Scientist: The target is a BLUF protein (sensor of blue light using FAD) from Sphingomonas gellani: MLTQIVYQSRAAQPLTRRGYDELLRECRRRNAGDGITGLLVSDGLTFLQAFEGPTDAATACLARIASDRRHHSIVMIRKVDVPAREFGTFAMLGLLPGLAEASSFVDRTKEAVEDVYSPSLQALFIGYATLGRSKMPQLRSL

The starting design is a 94-residue minibinder: DDDDEGLVVVTITPDEDTGKLLVRAFVLFPSGDNINKPAQTSTVDSLDDIEVTLKYYDKDDNEKEITVTADDFDGAKIVEDPDGTITIFIPVTL

Folding the sequences together gives this model.
């Protein structure tokens, strides 16, 4: 039985590219051992994350997220049992504006959720990226 | 131009045992000082009875409210999941 969890939160402080990459490396390392896959998207000031895996691993992951001081004001959006993975292509894909790529943050987000089965999840992530594009702070390292 | 935009997300799940609709809502917002209160939940007999009041904080830390009703569904993006849950995405100015 797989459990899927989706939440929104506010970063404790504005993210840098380096800080976000470090967070992603930690998430990917931990998730690989626990069979967790998902998508983490951030506009630099908030997070929207979906993750899924075996129920015990997903529950333990949620507990670590709830106590993580790098964010606060967590809003639980979804916690459901699912028959199959919707984000199984990515151990933890991370998206953040300001990447030096040919496509925009919104377009990269659309691509990331293109195969997600739930139309509401596709719409949620695309809506988030669209809002973030209009209000995104500068995310530059010194 | 004011970019304090948000998205009210309303989910509507039919309750087969009661014949009523379980309504849950929250605000999905861009970065900034607006912090959502926990999601609101209510039970109604029909779509026309939906009234959800959501609380948030503005830039000066004042508690504010936004109310959405079925009248706000015109022009909103509406999606249905395979389990019959309907989700409505309503653009709002915060």
């Amino acid at each position: 039985m797989l459990t899927q969890i989706v939440y929104q939160s506010r970063a404790a402080q504005p993210l840098t590219r380096r800080g976000y990459d470090e967070l992603l490396r930690e998430c990917r390392r931990r998730n690989a051992g626990d069979g967790i896959t998902g998508l983490l998207v951030s506009d630099g000031l908030t997070f929207l994350q979906a993750f899924e895996g075996p129920t015990d691993a997903a529950t333990a992951c949620l507990a670590r997220i709830a106590s993580d001081r790098r964010h606060h004001s967590i809003v639980m959006i979804r916690k459901v049992d699912v028959p199959a993975r919707e984000f199984g292509t990515f151990a933890m894909l991370g998206l953040l504006p300001g990447l030096a790529e040919a496509s925009s943050f919104v377009d990269r987000t659309k691509e990331a959720v293109e195969d997600v089965y739930s139309p509401s999840l596709q719409a949620l992530f695309i809506g988030y990226a669209t809002l973030g594009r209009s209000k995104m702070p500068q995310l530059r390292s010194l | 131009d004011d970019d304090d935009e948000g998205l009210v997300v309303v989910t509507i799940t039919p309750d087969e045992d009661t014949g009523k609709l379980l309504v849950r809502a929250f605000v999905l917002f861009p970065s900034g000082d607006n912090i959502n209160k926990p999601a609101q939940t209510s039970t109604v007999d029909s779509l026309d009875d939906i009234e959800v009041t959501l609380k948030y904080y503005d830039k000066d830390d004042n508690e504010k409210e936004i109310t959405v009703t079925a009248d706000d569904f015109d022009g909103a993006k509406i999606v249905e999941d395979p389990d019959g849950t309907i989700t409505i995405f309503i653009p709002v100015t915060l």

How does it sit?

Colleague: Every structure and outcome here is a computed prediction, plausible but unverified by measurement. The binder's second strand lies against the target, with V27 making a backbone hydrogen bond to target Q8, F26 resting on target I77, and L28 on target L124 and Y128. In the following loop, G32 and D33 engage target R10. Further along the binder, V79, D81, T87 and F89 cover the target helix from P119 to L124, with D81 hydrogen-bonding to target S120.

Scientist: Would ordering P30R give me a better binder?

Colleague: No, a predicted equivalent. The loop proline grazes target T46 and K135. Arginine lies against target L131 and K135, but sitting near lysine's like charge may cancel the benefit.

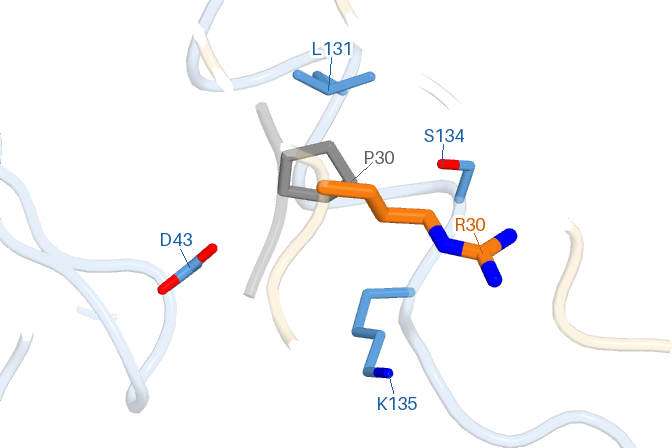
P30R beside target D43, L131 and K135, with the old side chain gray, the new one orange and target residues blue. Here and below, any dashes link polar atoms that lie close in one sampled model; the text follows the consensus of the predictions, so the two can differ.

Scientist: Tell me whether S31G affects binding.

Colleague: It doesn't appear to in the model. The loop serine skims target L45 and K135, while glycine makes a backbone hydrogen bond to target D43. Losses elsewhere, including binder D33's salt bridge to target R10, may offset that.

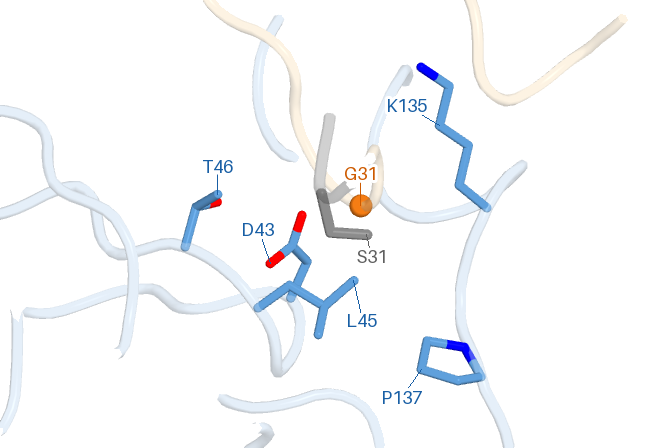
S31G beside target D43, L45 and K135.

Scientist: What happens to binding in the N36E variant?

Colleague: It is predicted to stay put. This loop asparagine only brushes target Q8 and V75, and glutamate finds no lasting partner, so little seems at stake.

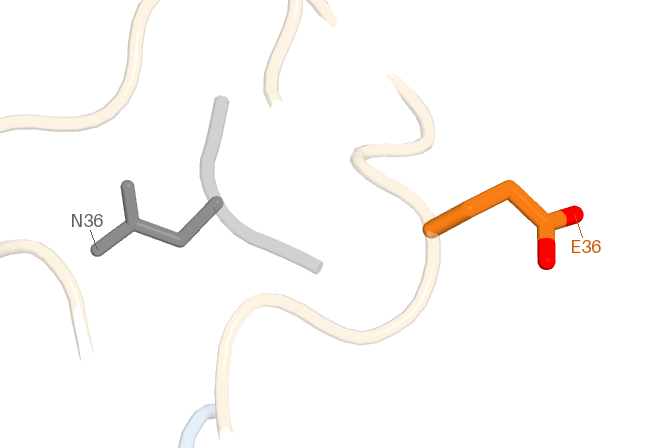
N36E, with the old binder overlaid on the new pose and no target residue close enough to draw.

Scientist: Does the E5K, P30I, V79P variant retain less affinity than the parent?

Colleague: Yes, far less is predicted, and it has no reliable placement. Binder E5 and P30 make only glancing contact in the parent, whereas V79 sits on target P119 and S120. Proline there may distort the sixth strand, though the mutations can't be separated.

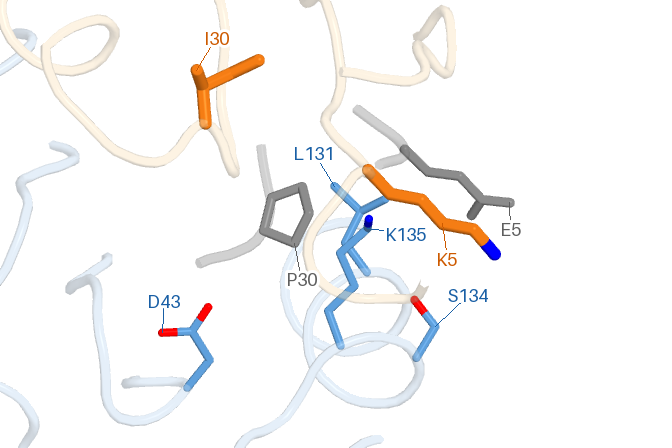
P30I and E5K overlaid on the parent's pose, near target D43, L131, S134 and K135.

Scientist: Would E5Q give me a better binder?

Colleague: No, it is expected to be equivalent. Glutamate and glutamine both skim target L131 and K135 from the first strand, so the charge seems dispensable in this parent.

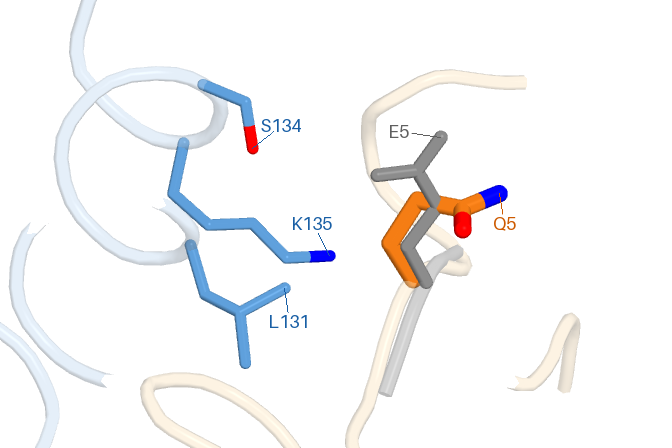
E5Q beside target L131, S134 and K135.

Scientist: Tell me whether V9A, E80R and D81P affect binding.

Colleague: They seem to: predicted binding weakens sharply, leaving no trustworthy pose. Binder V9 and E80 hardly reach the target, but D81 hydrogen-bonds to both the backbone and side chain of target S120. Proline can't reproduce that and suits strands poorly, making it a plausible culprit.

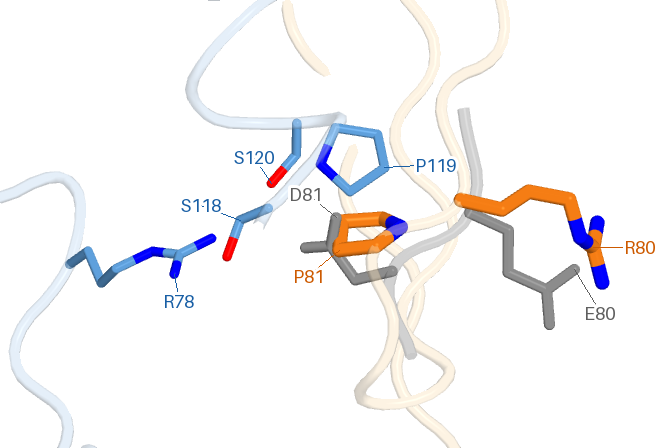
D81P and E80R overlaid on the parent's pose, near target R78, P119 and S120.

Scientist: What happens with D3E, T87L and F89R?

Colleague: Predicted binding goes down. Binder position 3 stays free of the target, and leucine at 87 keeps threonine's contact with target S120. In the seventh strand, F89 covers target A123 and L124; arginine hydrogen-bonds to the A123 backbone and reaches target G127, but leaves L124. Losing that aromatic cover may be the cost.

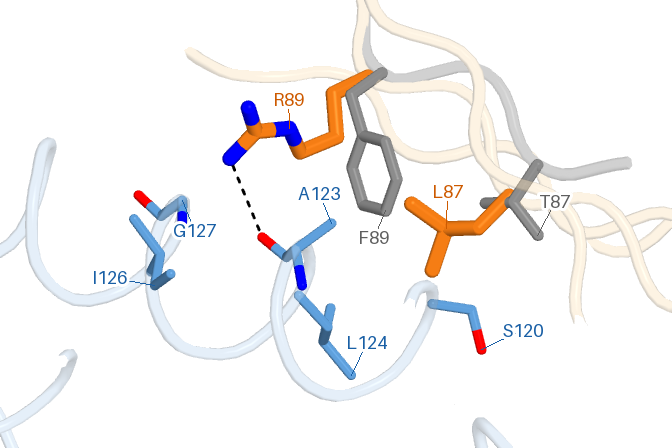
F89R and T87L beside target S120, A123, L124 and G127.

Scientist: Does the F26Y, L28Q variant retain less affinity than the parent?

Colleague: Yes, much less in the model. Tyrosine keeps target I77 and adds Q8 and V75, while glutamine keeps target Y128 but loses L124. A polar amide probably suits this greasy patch poorly, although tyrosine's hydroxyl could contribute too.

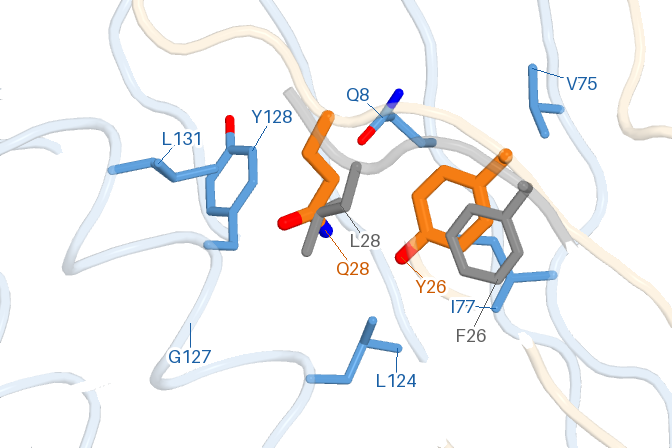
L28Q and F26Y beside target Q8, I77, L124 and Y128.

Scientist: Would ordering L7V, L28A and D81E improve on the parent?

Colleague: No, that predicts a far worse binder, with no dependable pose. Shortening the leucines could withdraw packing from target G127, L124 and Y128, and the longer glutamate could misalign the bonds to target S120.

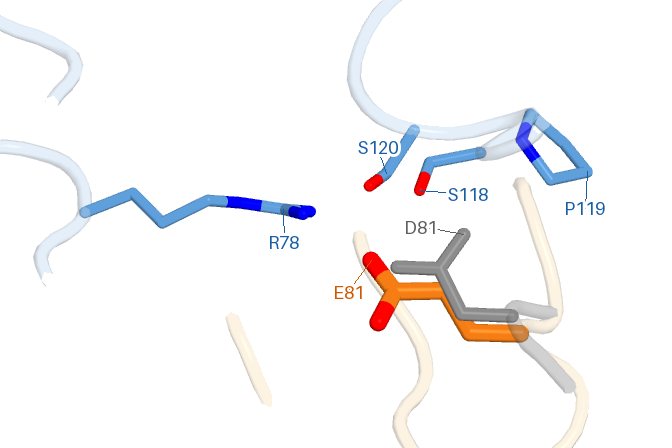
D81E overlaid on the parent's pose, near target S118, P119 and S120.

Scientist: Tell me whether F26E, L28Q and P30Y affect binding.

Colleague: They seem to: modelled binding weakens greatly, and the placement becomes uncertain. The side chains facing target I77, L124 and Y128 turn charged or polar, which probably spoils their packing. The loop tyrosine's share is unknown.

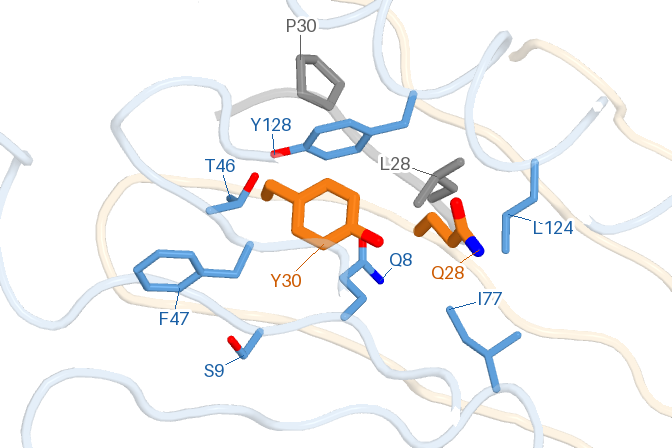
L28Q and P30Y overlaid on the parent's pose, near target T46, I77, L124 and Y128.

Scientist: What happens to binding with V27I?

Colleague: It is predicted to go up, so this becomes the parent. Both residues make the same backbone bond to target Q8, and binder R24 now leans on target I77. The larger side chain may settle the second strand, but its own contacts don't explain the gain.

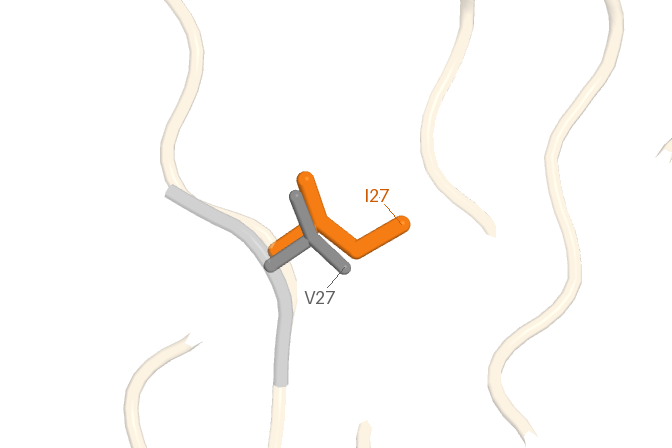
V27I, with no target residue close enough to draw.

Scientist: Does S31G on this parent retain less affinity?

Colleague: No, about the same is predicted. Glycine again replaces serine's glancing contacts with a backbone bond to target D43, while binder L28 slips off target L124. The parent keeps serine.

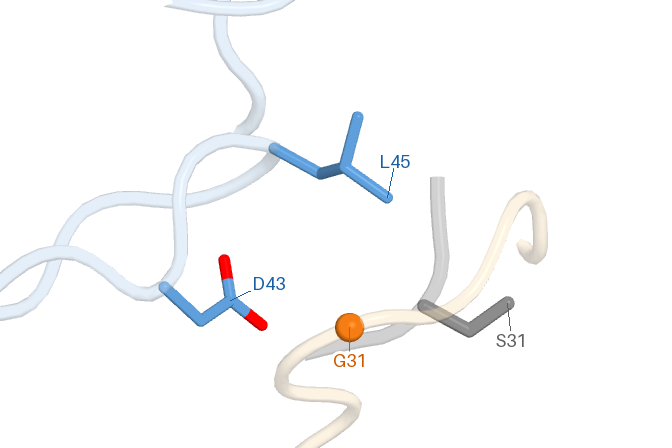
S31G beside target D43 and L45.

Scientist: Would F26M with D81Q give me a better binder?

Colleague: No, a much worse one is expected, without a credible pose. In the parent, F26 spans target V75, I77 and L124, and D81 holds target S120. Flexible methionine and longer, neutral glutamine may loosen both sites, though either could dominate.

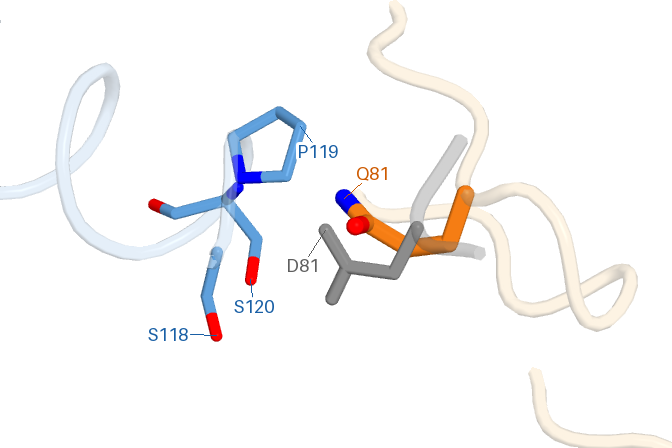
D81Q overlaid on the parent's pose, near target S118, P119 and S120.

Scientist: Tell me whether F29S, P30R and S31G together affect binding.

Colleague: They seem to: predicted binding improves, and all three carry forward. Where proline rests on target L131, arginine forms a salt bridge with target D43, packs against F105 and Y128, and hydrogen-bonds to the backbone of target Y128, A129 and L131. Backbone carbonyls near a helix end suit its positive charge. Binder G31 also bonds to target D43, while S29 makes only light contact, without phenylalanine's backbone bond to target Q8. Since P30R and S31G each change little alone, the combination probably lets the loop reposition the arginine.

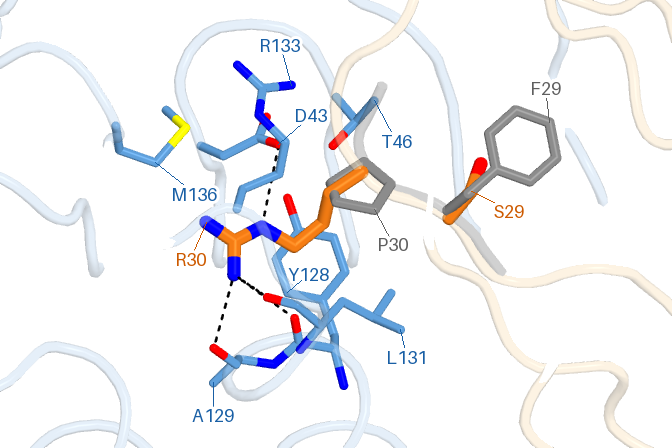
P30R and F29S beside target D43, Y128, A129 and L131.

Scientist: What happens in the A39P variant?

Colleague: Computed binding stays put. Proline rests on target V75, which the loop alanine only brushes, but that apparently adds little. Alanine stays.

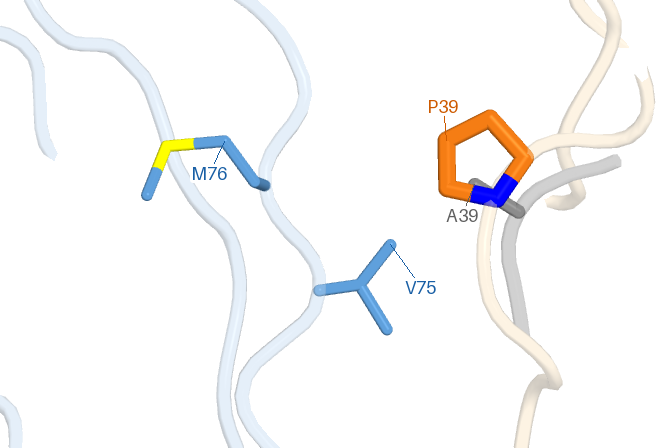
A39P beside target V75 and M76.

Scientist: Does the I27S, R30W, K77V variant retain less affinity?

Colleague: Yes, far less, by prediction. Tryptophan fills much of arginine's site but lacks its salt bridge to target D43 and its bonds to the helix end. Serine keeps the backbone bond to target Q8, while valine loses lysine's contact with target A123. The missing arginine network is a likely cause, though not an isolated one.

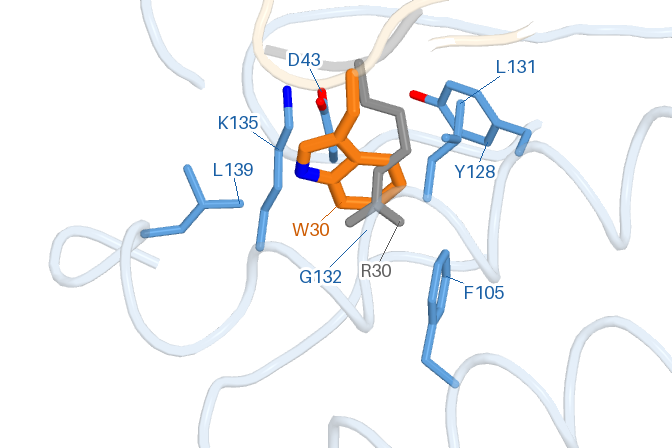
R30W beside target D43, F105, Y128 and L131.

Scientist: Would ordering E65T with T67V give me a better binder?

Colleague: Yes, a better one is predicted, and it becomes the parent. Neither fifth-strand position has a lasting target contact before or after, so contacts don't explain it. Threonine and valine both favor strands and might steady the fold.

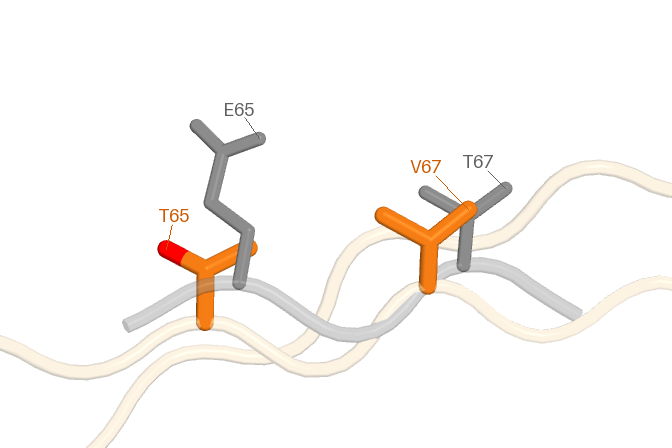
E65T and T67V, with no target residue close enough to draw.

Scientist: Tell me whether G31Y affects binding.

Colleague: It seems to: predicted binding weakens. Tyrosine lies against target L45 but gives up glycine's backbone bonds to target R10 and D43, and binder I27 loses its bond to target Q8. The bulky ring probably displaces the loop, so glycine stays.

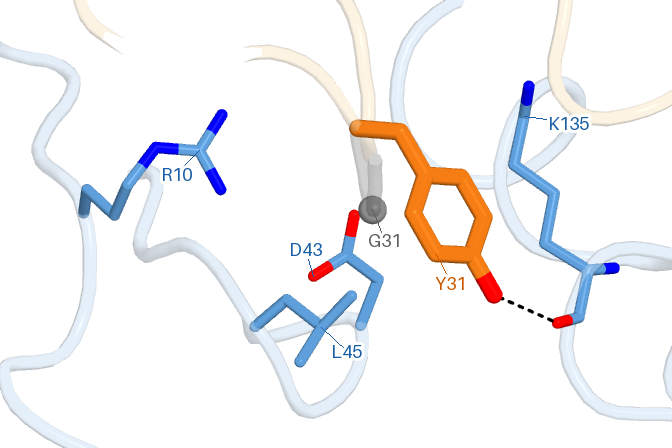
G31Y beside target R10, D43 and L45.

Scientist: Which design is best overall?

Colleague: The one carrying V27I, F29S, P30R, S31G, E65T and T67V, predicted to be far better than the start, with a confidently modelled interface: DDDDEGLVVVTITPDEDTGKLLVRAFILSRGGDNINKPAQTSTVDSLDDIEVTLKYYDKDDNEKTIVVTADDFDGAKIVEDPDGTITIFIPVTL

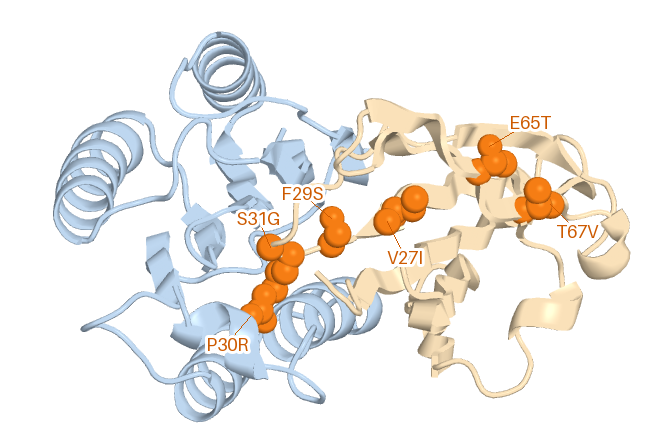
The final complex, with the target pale blue, the binder pale orange and side chains that differ from the start as orange spheres.

Scientist: So what does this target want from a binder?

Colleague: The predictions favor hydrophobic side chains at binder F26, L28 and F89, covering target I77, A123, L124 and Y128, with V79 and a short hydrogen-bonding aspartate at 81 against target S120. They favor isoleucine at 27, and a strand and loop whose backbone can bond to target Q8, R10 and D43. Arginine at 30, accompanied by small S29 and G31, links target D43 to the helix end, and the T65 and V67 pair helps away from the interface. They argue against bulk at 31 and, though only from combined mutations, against polar or smaller replacements in the hydrophobic patch, tryptophan at 30, and proline in the sixth strand.